Designing a nanobody against a bacterial CGGC domain protein

This site on a bacterial CGGC domain protein posed a mixed chemical problem. Flexible, positively charged side chains stood beside nonpolar helix residues and loops rich in cysteine and proline, so a binder had to cover greasy surface while accommodating nearby charge.

Target sequence: MSKLVVVIQCDIVTKRCSGYACMNTFVNRKDTFADYPPDTRFLMMTCGCCCGAGLSAKLENLAKKLKKYGDAKENVTIHFASCIVSDSYHRPPCPFRNYMAQIIERKGYPLVHGTYISRMTEEKRKQGTYHAL

Starting nanobody: QVQLQESGGGLVQPGGSLTLSCAASGYTEYIDMYGWFRQAPGKENEGVAAIVVDTGRTTYADSVKGRFTISRDNAKDTVYLRMNSLKPEDTAIYYCASLAYDDDRDYYYYYWGQGTQVTVSS

Computed backbone of the complex, before any changes:
């Protein structure tokens, strides 16, 4: 069975974000997706609300479905979407990202931080100039 | 844009209580979440509590669950953090933040207040 990339998007952001940029970046094998084989599969889901409240249950459901459809957990790589891990002008990354990362690790999945990469945000992070205005 | 102003910090003995307030102004209709975060000296920011505007759903970091309560006044753009059973490890600068949509940049952004000091003396 081919690799599966699972993108976890911030639940709050999905009120307004369609997820298109994450999908388009994956399809074009850009940024954090550059090294995935052409037959890699794609799934988006949400974090399940702040503080990781629903994430464990979502990952348990994923594991059950993988087994049901003859897929292997070892083929899965999880990405935090850039809305969770990237900062930009007036924001830090999600304050619960470390807690959610621990949940993902305990469930046995590798985790990559990010989807698309903003050049401006990366420059500010490298320069140490991120701050609230 | 959005401006946030915290109040209610101070010095308190272990086991004591404080309530922090955060008044939001500006384009508050774009705010989908309010949160409280804290930073102790030499440590990274730690999320404390969050409230989702549309549903009123609240979430808490494990370290404060059962002791802290976040709430929002629906008639005002004000959020509160009621802190009970305070411990010395709760000593930090507490920041109010909001997660708001910026349609010019097509991104969600946090806006931060200036912070309010909470000191739990030992």
């Amino acid at each position: 069975m081919s690799k599966l990339v699972v993108v976890i998007q911030c639940d709050i952001v999905t009120k307004r974000c369609s997820g298109y940029a994450c999908m388009n970046t994956f399809v074009n094998r850009k940024d954090t997706f550059a090294d995935y084989p052409p037959d890699t599969r794609f799934l988006m889901m949400t974090c399940g609300c702040c503080c990781g409240a629903g994430l464990s249950a979502k990952l348990e459901n994923l594991a059950k479905k993988l087994k049901k459809y003859g897929d292997a957990k070892e083929n899965v790589t999880i990405h935090f979407a850039s809305c969770i891990v990237s900062d930009s002008y007036h924001r830090p990354p999600c304050p619960f990202r470390n807690y959610m990362a621990q949940i993902i690790e305990r469930k046995g999945y590798p985790l990559v931080h990010g989807t698309y990469i903003s050049r401006m945000t990366e420059e500010k992070r490298k320069q140490g100039t991120y701050h609230a205005l | 844009q959005v401006q946030l102003q915290e109040s209610g910090g101070g010095l308190v003995q272990p086991g004591g209580s404080l309530t922090l307030s955060c008044a939001a102004s500006g384009y508050t209709e774009y705010i989908d979440m309010y949160g409280w975060f804290r930073q102790a000296p030499g440590k990274e920011n730690e999320g404390v509590a969050a409230i989702v505007v549309d549903t009123g759903r609240t979430t808490y970091a494990d370290s404060v669950k059962g002791r802290f309560t976040i709430s929002r006044d629906n008639a005002k753009d004000t959020v509160y953090l009621r802190m009970n059973s305070l411990k010395p490890e709760d000593t930090a600068i507490y920041y109010c933040a909001s997660l708001a949509y910026d349609d010019d940049r097509d991104y969600y952004y946090y806006y931060w207040g200036q912070g309010t000091q909470v000191t739990v003396s030992s």

All structures and outcomes here were computed, with designs judged at their modelled interfaces, and none was measured. Numbering is sequential along each chain and follows no antibody scheme. Changes were always to the binder, and each trial was compared with the reference, the best design up to that point.

The first trial combined R57M in CDR2 with Y110Q in CDR3, and predicted affinity fell sharply. Binder R57 had rested against target C49, and Y110 against target P92 and P95. The variant could not be placed reliably, so its contacts were unknown, though glutamine would plausibly cover prolines less well than an aromatic ring.

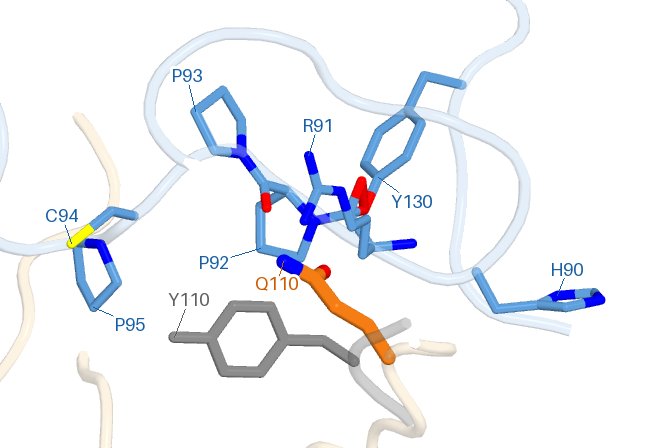
Y110Q near target P92 and P95, with the variant laid onto the earlier pose; in close-ups the old side chain is gray, the new one orange and target residues blue. Here and below, any dashes link polar atoms that lie close in one sampled model; some don't hold up in repeat predictions, and the text doesn't count them.

Y108N with Y109R, both in CDR3, ranked far worse. Binder Y108 had touched target V13 and R16 and hydrogen-bonded to R16 and R91, while Y109 lay against H90 and R91. No dependable arrangement emerged. Losing both rings and adding positive charge near arginines may each have hurt.

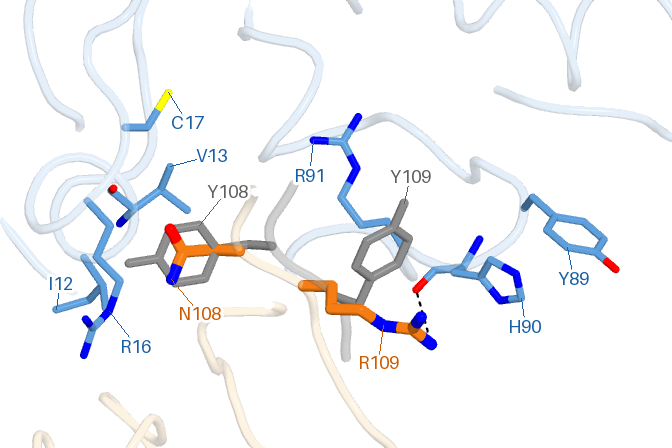
Y108N and Y109R with target V13, R16, H90 and R91.

D32K in CDR1, paired with Y109E, was expected to reduce affinity greatly. Binder D32 had formed a salt bridge with target R16 and touched K15, neighbors likely to repel lysine. Glutamate also removed the ring beside target H90 and R91. The binding geometry became uncertain, leaving the blame unassigned.

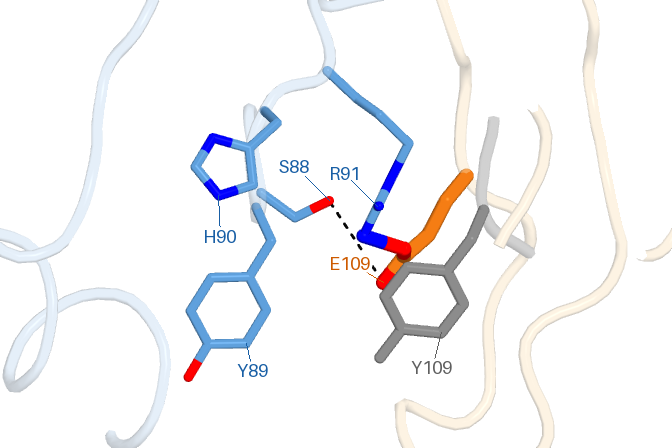
Y109E beside target H90 and R91.

With D32E and the CDR3 change Y107R, predicted affinity rose. The longer acid formed salt bridges with both target K15 and R16. Binder Y107 had made no stable contact, whereas arginine paired with target D87, hydrogen-bonded to the backbone of S88 and Y89, and lay against Y89 and H90. The nanobody also shifted, bringing its F37 against target F96 while loosening CDR2 contacts. Either change could have driven the gain, and both entered the reference.

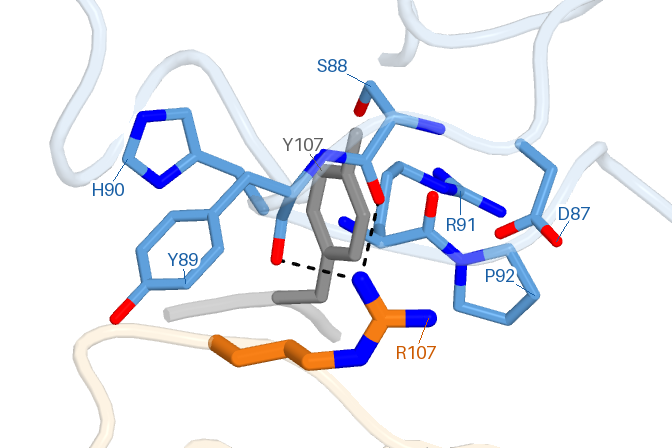
Y107R near target D87, S88, Y89 and H90, with the old binder laid onto the new pose.

Y101R and Y108D, both in CDR3, decreased predicted affinity. Binder R101 still touched target R16, as tyrosine had, but put positive charge close to R16 and R91. D108 formed salt bridges with those arginines, yet gave up the tyrosine's hydrogen bonds and its packing on target I12 and V13. Binder E32 also lost K15. The new ion pairs apparently could not offset these costs.

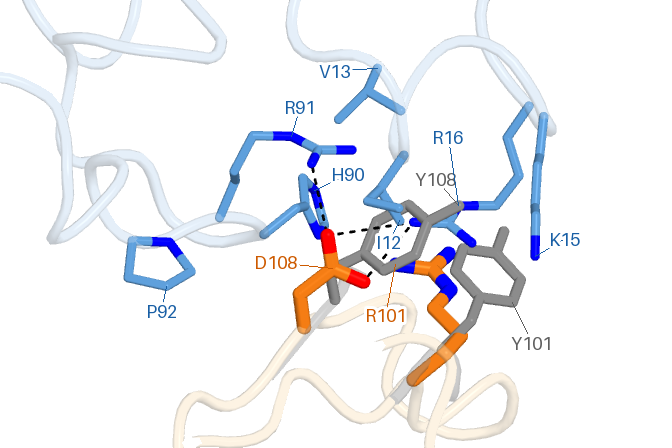
Y108D and Y101R near target I12, V13, R16 and R91.

Y101L with Y110M was expected to make a much weaker binder. The tyrosines had covered target R16 and the R91, P92 and P95 patch, respectively. The model could not settle on a placement, suggesting that hydrophobicity alone did not replace a flat ring in at least one position.

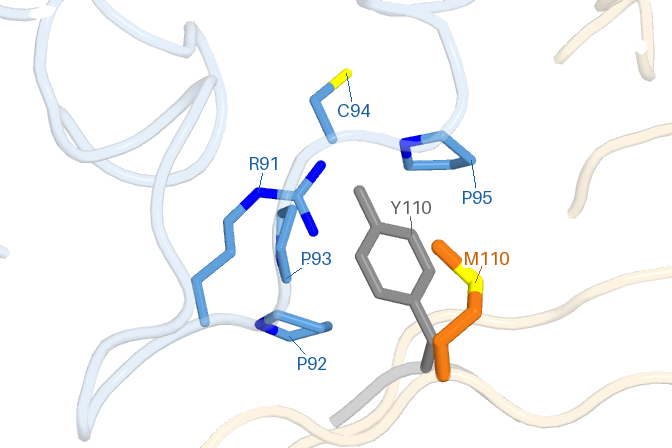
Y110M beside target R91, P92 and P95.

Predicted affinity dropped steeply with E32Q and Y108G. Glutamine lacked the charge that had paired with target K15 and R16, and glycine removed the ring spanning target I12, V13 and R16. The resulting complex was too uncertain to interpret.

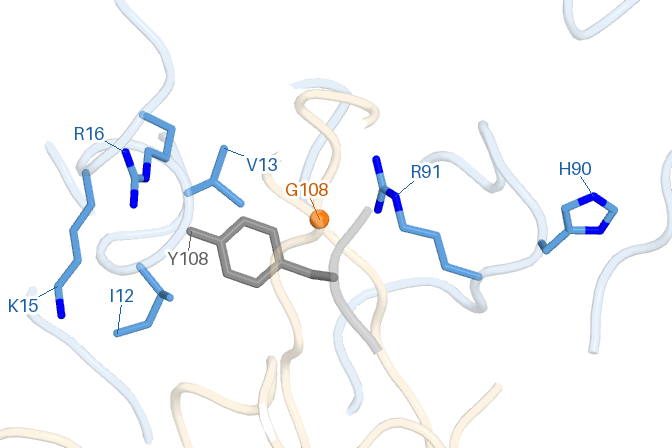
Y108G near target I12, V13 and R16.

E32S together with Y101G also ranked far worse. Both original side chains had engaged target R16, one by charge and the other by packing. Stripping both plausibly left that arginine poorly held, although no trustworthy structure was available to confirm it.

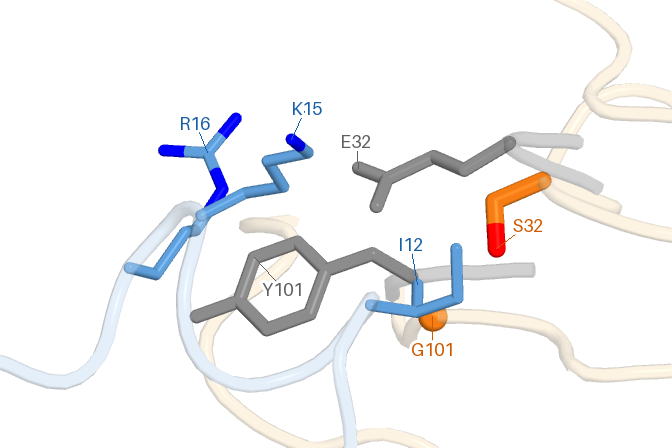
E32S and Y101G near target K15 and R16.

Combining R57G and R107G lowered predicted affinity greatly. In the reference, binder R57 paired with target D11, and R107 with D87 and the adjoining loop. Glycines could supply neither salt bridge and may have made the binder loops floppier. The docking was left unresolved.

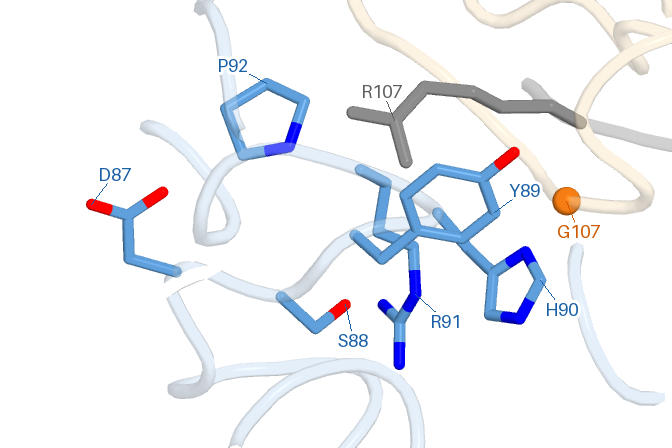
R107G beside target D87, S88, Y89 and H90.

L99V and Y110F, both in CDR3, were expected to enhance affinity. Valine kept leucine's contact with target I12. Phenylalanine stayed on target P92 and P95 but lost tyrosine's contacts with R91, including a hydrogen bond, which suggested that the hydroxyl was dispensable. The contacts did not explain the gain. Both changes were carried forward.

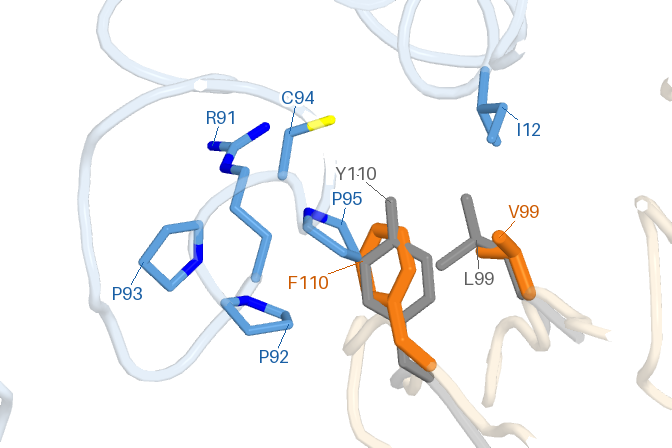
Y110F and L99V with target I12, R91, P92 and P95.

The CDR3 pair D106L and F110V ranked far worse. Binder D106 had touched target H90 and bonded to it through its backbone, while leucine merely grazed Y89. Valine only brushed target P92, where phenylalanine had covered both P92 and P95. Both changes thinned the contact with this loop, probably explaining the decline.

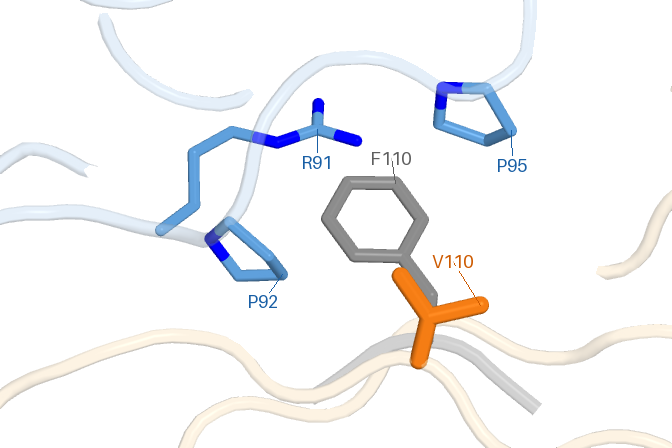
F110V near target P92 and P95.

Predicted affinity decreased markedly with R105Y and R107I in CDR3. Position 105 lost its faint contact with target Y89. Isoleucine packed against target Y89 and R91 but lacked arginine's hydrogen bond to the Y89 backbone. Binder D106 and Y108 also lost their backbone bonds to target H90, so the damage seemed to spread along the loop.

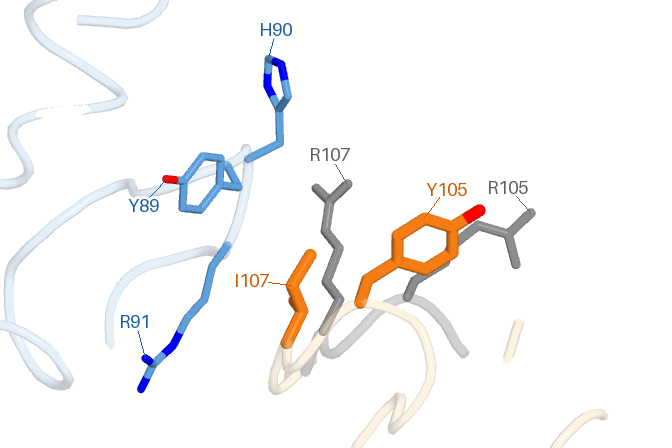
R107I and R105Y near target Y89, H90 and R91.

A50F and T59D in CDR2 increased predicted affinity. Alanine had scarcely reached target C49 and C50, whereas phenylalanine packed against C50, C51 and F96, apparently filling spare room. Aspartate retained threonine's contacts with target C49 and C51 and added a hydrogen bond to the C51 backbone. Binder framework residues N45, E46 and D62 gained contacts with target P95, Y99 and A53, respectively, though binder M33 left C50. The pair joined the reference, their separate contributions unknown.

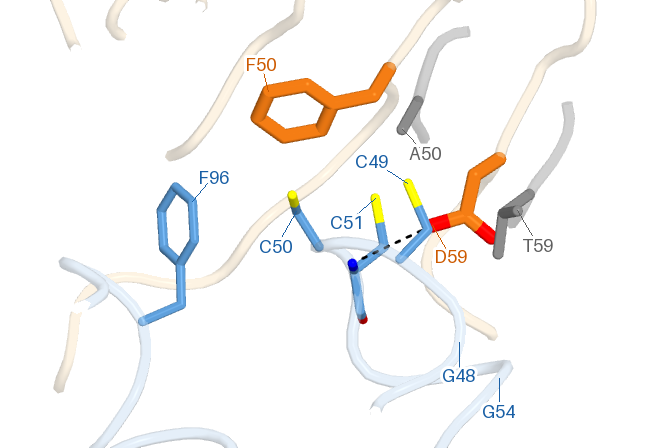
T59D and A50F with target C49, C50, C51 and F96.

M33W in CDR1, with R107S, was expected to weaken binding substantially. Binder M33 had rested on target I12, where tryptophan may have been too bulky, and serine was probably too short to hold target Y89 as arginine had. No credible complex was obtained to test either idea.

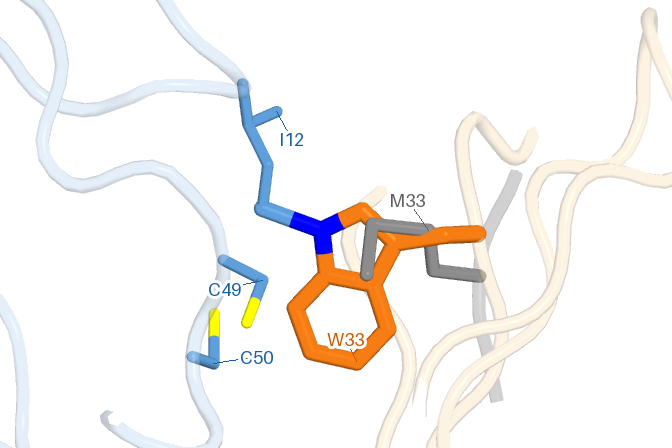
M33W near target I12, C49 and C50.

D54G in CDR2 and Y108V brought a large fall in predicted affinity. Glycine lost the salt bridge to target K15. Valine kept contact with target I12 and R91 and the backbone bond to H90, but lost V13 and the hydrogen bonds to I12 and R16. The nanobody shifted, and despite some new packing, its E32 parted from target R16 and its E44 from N98.

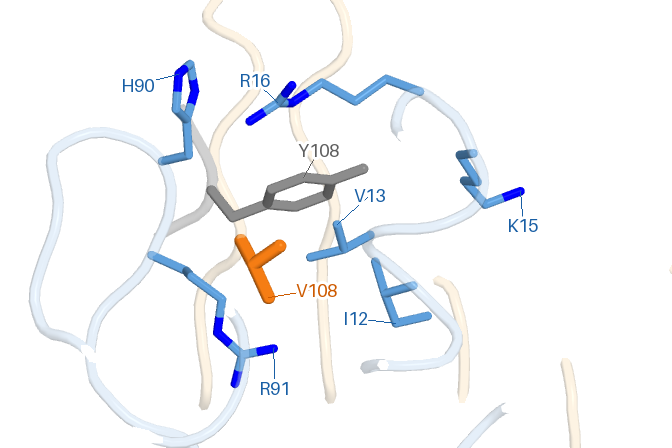
Y108V near target I12, V13, R16, H90 and R91.

The best design overall carried D32E, A50F, T59D, L99V, Y107R and Y110F. It ranked far better than the start, and its interface was predicted with confidence.

Final nanobody: QVQLQESGGGLVQPGGSLTLSCAASGYTEYIEMYGWFRQAPGKENEGVAFIVVDTGRTDYADSVKGRFTISRDNAKDTVYLRMNSLKPEDTAIYYCASVAYDDDRDRYYFYWGQGTQVTVSS

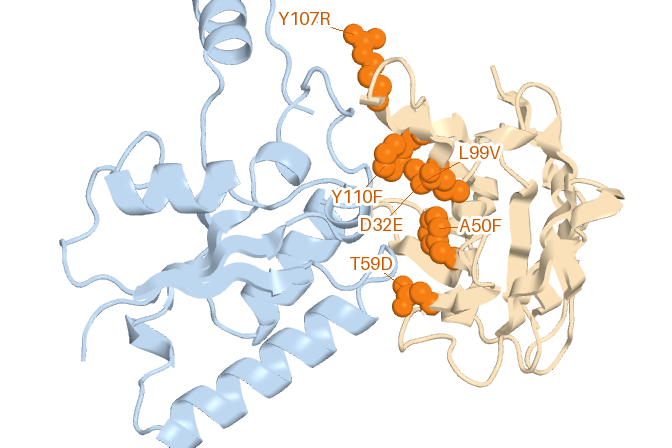
The final complex, with the target pale blue, the binder pale orange and side chains that differ from the start as orange spheres.

Because every trial paired changes, preferences at single positions remained inferences. The predictions favored acids at binder 32 and 54 facing target K15 and R16, arginine at 57 facing D11, and arginine at 107 holding the Y89 backbone. They favored tyrosine at binder 108, bridging target I12, V13 and R16, tyrosine at 101 against R16, and phenylalanine at 110 over P92 and P95. Moderate nonpolar side chains at binder 33 and 99 suited target I12, while phenylalanine at 50 and aspartate at 59 suited the cysteine loop. The predictions argued against placing positive charge beside target K15 and R16, replacing the CDR3 rings at 101, 108 and 110 with nonaromatic side chains, or disturbing the backbone bonds from binder 106 and 108 to target H90.